A nanobody against a HicB family antitoxin

The target is a HicB family antitoxin from a type II toxin-antitoxin system: MNDIVRRYTYRIQWSDEDGEYVATVLEFSGLSWLASNELEALQGLHMVVEETVKDLQEDGERVPTPINDKHYSGKFMLRITPEEHRRLALAAAEQHVSINRYAEMKLAEA

The starting binder is a nanobody of 114 residues: QVQLVESGGGLVQVGGSLRLSCVVSGSISTWIRAGWYRQAPGKRREMVADISQIGKTKYAGSVKGRFTISRDNAKKTSYLQMNNVKPEDTGVYYCRLKAMGDYWGQGTQVTVSS

Modelled complex:
Amino acid sequence: MNDIVRRYTYRIQWSDEDGEYVATVLEFSGLSWLASNELEALQGLHMVVEETVKDLQEDGERVPTPINDKHYSGKFMLRITPEEHRRLALAAAEQHVSINRYAEMKLAEA
Amino acid sequence: QVQLVESGGGLVQVGGSLRLSCVVSGSISTWIRAGWYRQAPGKRREMVADISQIGKTKYAGSVKGRFTISRDNAKKTSYLQMNNVKPEDTGVYYCRLKAMGDYWGQGTQVTVSS
């Protein structure tokens, strides 16, 4: 297995609609594998992810960076509506914290 | 059981067009890639075209620009559109599905006539 493939983030869920387990990978929104058991679903997904990475590399295209390997400064620009901004300001004031601190508290609940 | 059923083969005149279809049936829902291979009498089976799960395509040099592989995931079907066919395109065309294992169809004959 390619080392980068093991570093991606995988999910396995039962699908009532499909009557099978569905394996997906966060870094590749178009990839999935359906199977009757969880292990088979994950094994199939690993195979298709590995082949996709090889194809991208052979074509000289960018391979997605594992989400957990990215650098996160903790700073980013958030564009929100004036009404959302007002609501955050009022809520933060009610709790006697900065708007940044209040937003941080709400993000941590997610 | 996994079954691949090709259709659309037959006789076509030089410069004409033909569309091959491959329907996947049975207990399989997902695969790594689907492809088309061909074999002329006395020759090795060769890759013609294939398409990955993300839609990336590969073609043999001899068919690039003339043939197009595509798919319809809802119908579990892959297609090979053959345009501007040449005599050297004559052969048996096989659908291939790469999944946990390799699956092949029985083949469909394509004959290009003058």

Residues are numbered sequentially along each chain, without an antibody numbering scheme. Every structure and change in binding described here is computed rather than measured.

The site has a hydrophobic patch and an acidic flank. On the patch, binder Ile32 in CDR1 lies against target Trp33, Met47, Val48 and Glu51, while Ala99 and Met100 in CDR3 also meet Trp33. Binder Thr30 and Gln53 hydrogen-bond to the target backbone on either side of that tryptophan. On the flank, binder Arg33, Lys56, Lys58 and Lys98 form salt bridges among target Glu51, Asp55, Glu58, Asp59 and Glu61. Each candidate is made from the best design so far and compared with it.

After T30V + S52G, the predicted affinity for the target is far lower. Binder Thr30 in CDR1 rests on target Trp33 and bonds to the backbone of Leu34, whereas Ser52 in CDR2 only grazes Asp55. The candidate cannot be placed reliably on the target, and neither replacement can be blamed alone.

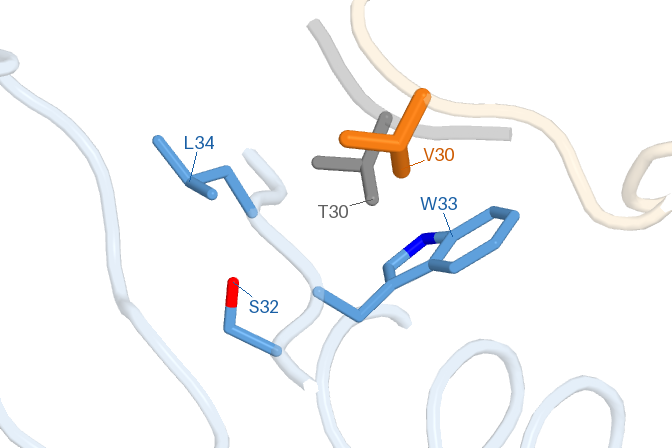
T30V is shown near target Ser32, Trp33 and Leu34, with the old side chain gray, the new one orange and target residues blue. Throughout, dashed lines are the polar contacts of just the one model drawn; the discussion ignores those that don't recur across predictions.

Carrying W31I + K98Y, the binder is expected to attach much less firmly. Its Trp31 in CDR1 hardly meets target Trp33, but Lys98 in CDR3 pairs with Glu51, a salt bridge that neutral tyrosine cannot make. The lost charge is a plausible cause, although the replacements come together and yield no trustworthy structure.

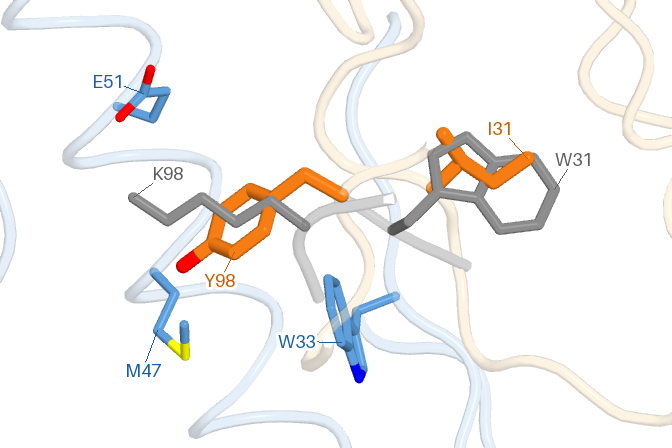
W31I + K98Y is shown with target Trp33, Met47 and Glu51.

The predicted change in binding for I54L is an increase, and the replacement is kept. This CDR2 side chain stays on target Leu31 and trades Thr52 for Gly30. Elsewhere, binder Ser29 leaves target Leu34, and binder Lys56 leaves Leu56 and Glu61. Leucine's shape may suit the target loop better, but the contacts alone do not explain the gain.

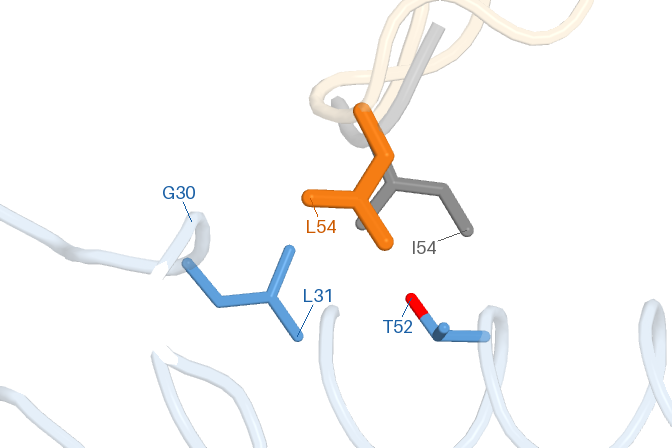
I54L is shown with target Gly30, Leu31 and Thr52.

Following K58R, modelled affinity is about level with the best design so far, so lysine stays. Binder Lys58 in CDR2 pairs with target Asp55, while arginine finds no lasting partner. This salt bridge therefore seems to contribute little.

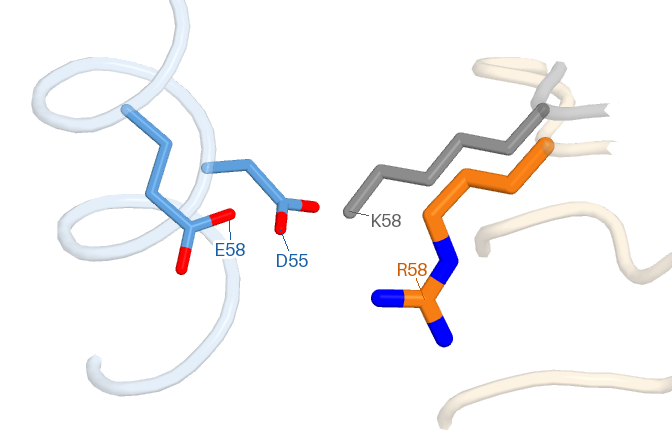
K58R is shown with target Asp55 and Glu58.

There is reason to expect that I32M makes binding weaker. Methionine meets target Trp33, Met47, Val48 and Glu51 just as isoleucine does, but binder Lys98 loses its salt bridge to Glu51. The longer, more flexible side chain may disturb that neighbouring pair.

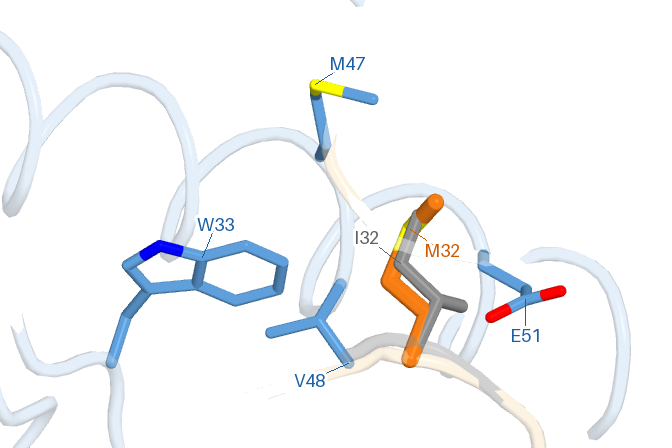
I32M is shown with target Trp33, Met47, Val48 and Glu51.

For K56D, the prediction is much poorer binding. Binder Lys56 in CDR2 pairs with target Asp59, whereas aspartate brings a negative charge close to Glu61, and the binder sits differently on the target. Repulsion from the acidic flank is the likely reason.

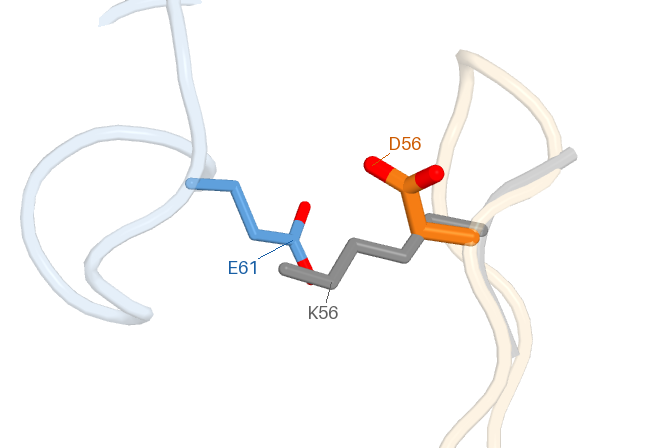
K56D is shown near target Glu61, with the old binder laid onto the new pose.

After K56R, the computed affinity is higher, and the replacement joins I54L. Arginine keeps the salt bridge to target Asp59 and adds Glu61, while binder Lys58 regains target Glu58. The broad guanidinium group probably spans neighbouring carboxylates better than lysine's amine.

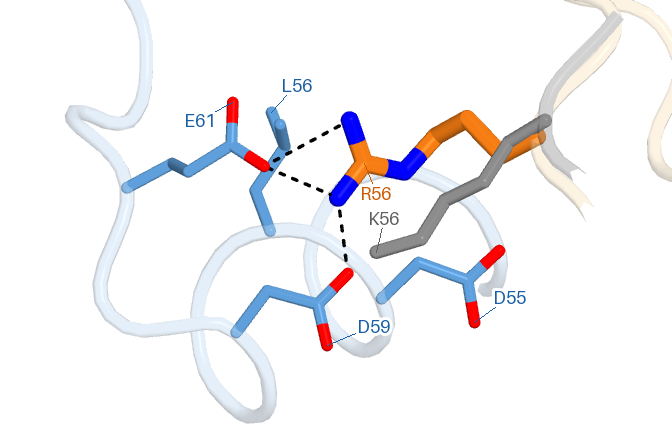
K56R is shown with target Asp55, Leu56, Asp59 and Glu61.

With L54F, the binder is predicted to attach far less firmly. Its Leu54 fits against target Gly30 and Leu31, and a rigid aromatic ring may be too bulky there. With no dependable model of the new complex, this remains an inference.

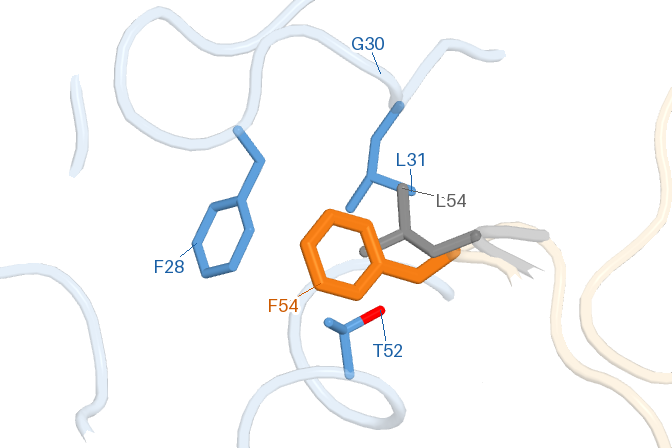
L54F is shown with target Phe28, Gly30, Leu31 and Thr52.

The computed effect of R56P is a large decrease in binding. Proline cannot make arginine's salt bridges to target Asp59 and Glu61, and it may also distort the CDR2 backbone. No convincing placement on the target emerges.

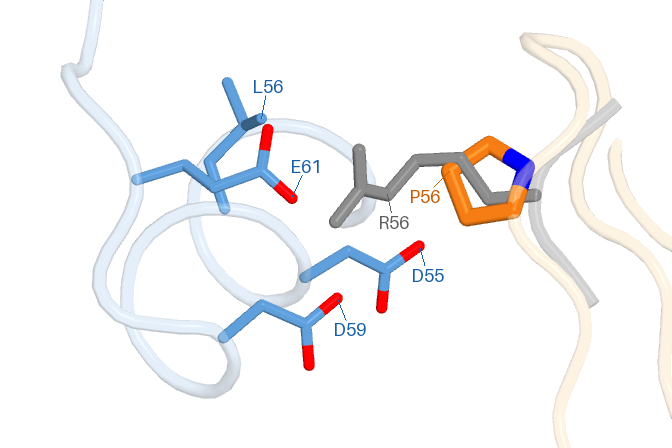
R56P is laid onto the earlier design's pose, beside target Asp55, Leu56, Asp59 and Glu61.

Following T30S + M100W, predicted affinity rises above that of the best design so far, and both replacements are carried forward. Binder Ser30 preserves threonine's contact with target Trp33 and its bond to the Leu34 backbone. In CDR3, Trp100 retains methionine's partners, target Trp33 and Met47, and extends along the helix to Glu40, Gln43 and Gly44. Binder Lys98 also settles against Glu51. The wider surface covered by the indole ring is a likely source of the gain, but neither replacement is tested alone.

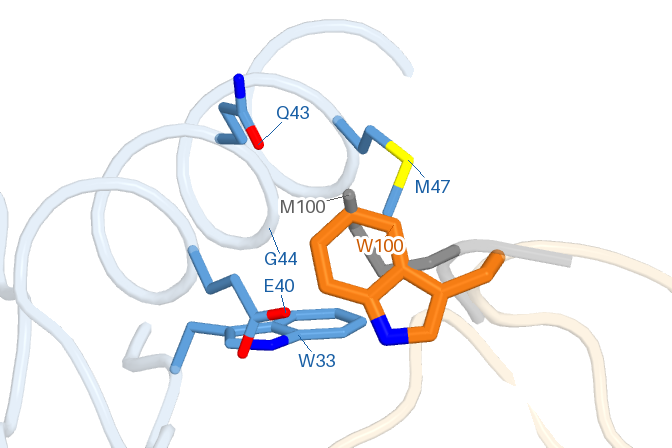
M100W is shown with target Trp33, Glu40, Gln43, Gly44 and Met47.

K98R can be expected to weaken binding. Arginine keeps the salt bridge to target Glu51 but loses lysine's close packing against that residue. Fit, as well as charge, appears to matter at this CDR3 position.

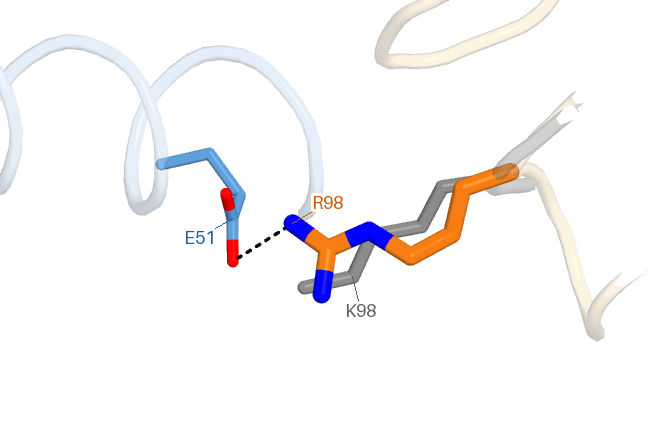
K98R is shown with target Glu51.

The forecast for S30V + S52P is much poorer binding. Binder Val30 still touches target Trp33, but it has no hydroxyl and the bond to the Leu34 backbone disappears. Pro52 merely brushes Asp55, where serine has no stable contact. Binder Leu54 shifts from target Gly30 to Phe28, and target Asp59 passes from binder Arg56 to Lys58. Either the missing hydrogen bond or the rearranged CDR2 could be responsible.

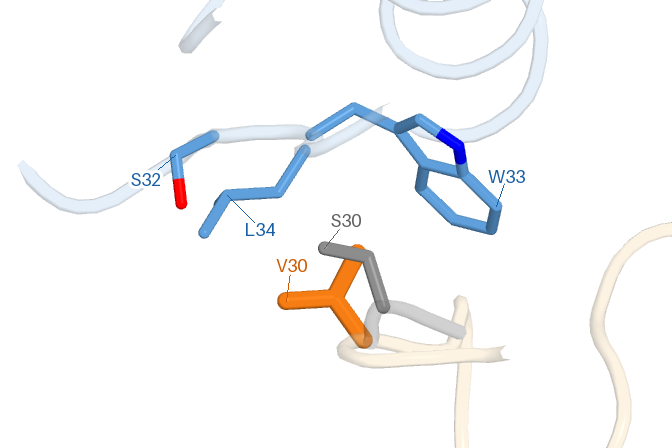
S30V is shown with target Ser32, Trp33 and Leu34.

After I32A, the modelled affinity is far lower. Alanine reaches only target Val48, giving up Trp33, Met47 and Glu51, and binder Trp100 also loses Met47. The small side chain probably leaves a hollow in the hydrophobic centre of the interface.

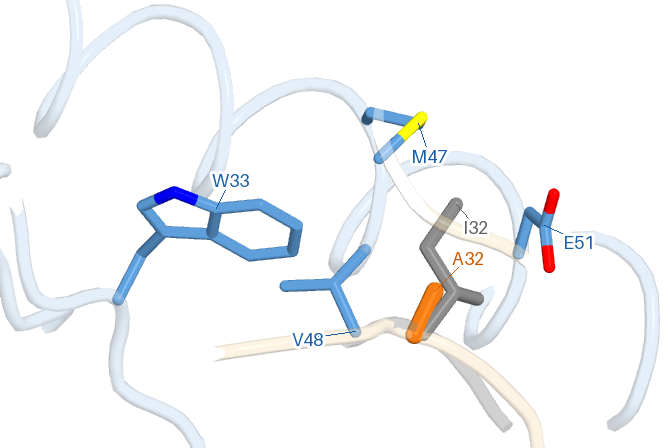
I32A is shown with target Trp33, Met47, Val48 and Glu51.

Carrying Q53K, the binder is expected to hold the target much less firmly. This CDR2 residue keeps target Leu31 and the bond to the Ser32 backbone but loses Val48, and binder Lys98 no longer lies against Glu51. A charge is probably costly among these nonpolar side chains, even on an acidic target.

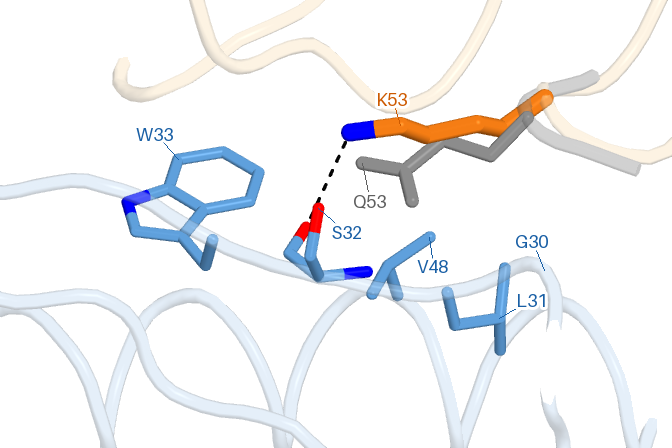
Q53K is shown with target Gly30, Leu31, Ser32, Trp33 and Val48.

The predicted change for S29N + I32A is a large decrease in binding. In CDR1, Asn29 maintains serine's hydrogen bond to target Glu20. Ala32 again retains only Val48, and binder Trp100 again parts from Met47. Since I32A alone does similar damage, it suffices to account for the result.

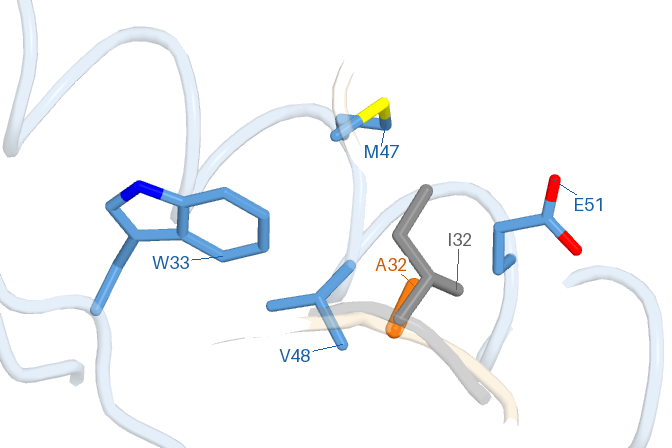
I32A is shown among target Trp33, Met47, Val48 and Glu51.

Following L54Q + R56F, computed affinity falls far below that of the best design so far. Glutamine puts a polar group where leucine meets target Gly30 and Leu31, and phenylalanine removes the charge that pairs with Asp59 and Glu61. Both may hurt, but the candidate's placement is uncertain and their shares are unknown.

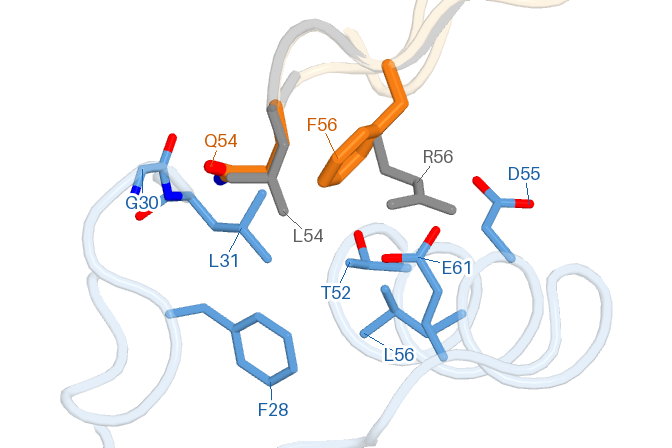
L54Q + R56F is laid onto the earlier design's pose, near target residues including Gly30, Leu31, Asp55 and Glu61.

There is reason to expect weaker binding from I32L. Leucine keeps all of isoleucine's target partners, yet binder Lys98 loses both its packing and its salt bridge with Glu51, against which binder Arg33 now rests. As with methionine, a different shape at position 32 seems to unsettle the adjacent charge pair.

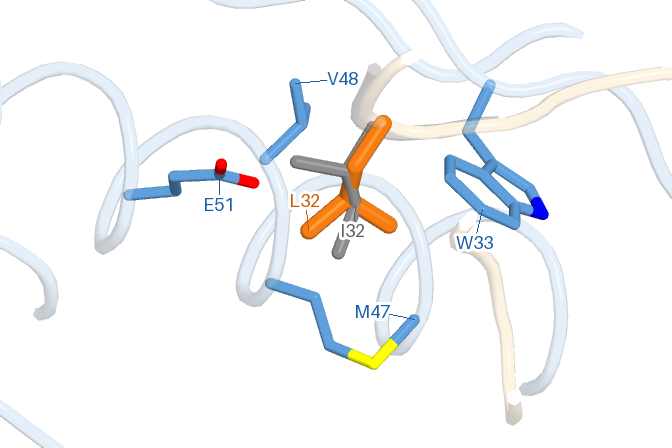
I32L is shown with target Trp33, Met47, Val48 and Glu51.

For S30N, the prediction comes down to much poorer binding. Asparagine keeps target Trp33 and the backbone bond to Leu34, and adds packing against Leu34. However, binder Ser29 loses its bond to Glu20, and Lys98 its packing against Glu51. The larger side chain may push its surroundings out of register.

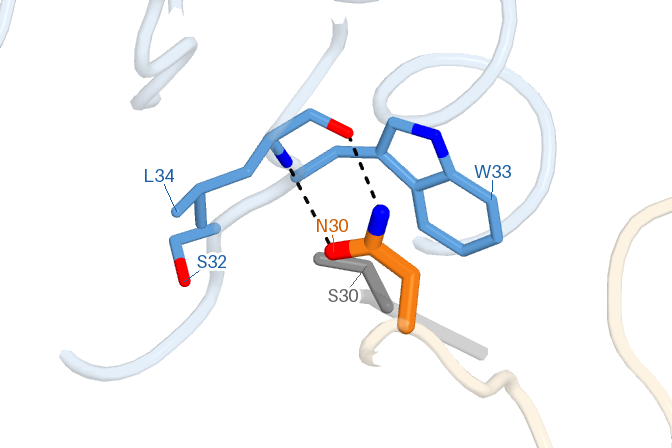
S30N is shown with target Ser32, Trp33 and Leu34.

The best design overall carries T30S + I54L + K56R + M100W. It is predicted to bind far better than the starting nanobody, through a confidently modelled interface.

Its sequence is: QVQLVESGGGLVQVGGSLRLSCVVSGSISSWIRAGWYRQAPGKRREMVADISQLGRTKYAGSVKGRFTISRDNAKKTSYLQMNNVKPEDTGVYYCRLKAWGDYWGQGTQVTVSS

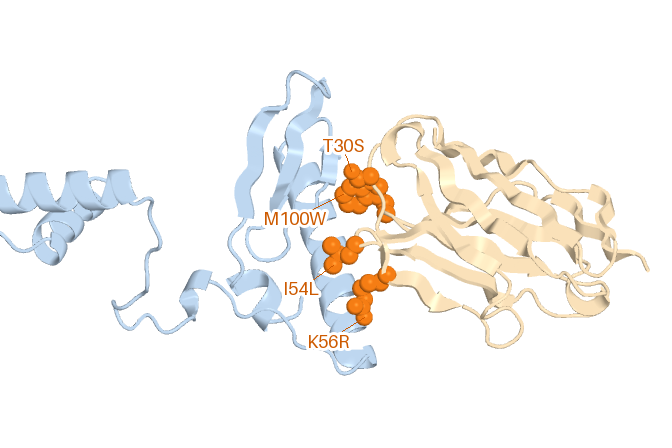
The final complex is shown with the target pale blue, the binder pale orange and the side chains that differ from the start as orange spheres.

Against this target, the predictions favor a closely fitted hydrophobic centre. Binder Ile32 and Trp100, helped by Ala99, cover the patch around target Trp33 and Met47, while Leu54 lies on the loop at Gly30 and Leu31. A small hydroxyl side chain at binder position 30 and neutral Gln53 suit the target's exposed backbone. Positive charge is favored opposite the acids, as arginine at 56 for Asp59 and Glu61 and as lysine at 98 for Glu51, while the contact at 58 seems dispensable. The predictions argue against shrinking or reshaping Ile32, placing asparagine at 30, lysine at 53 or phenylalanine at 54, and removing or reversing the charge at 56.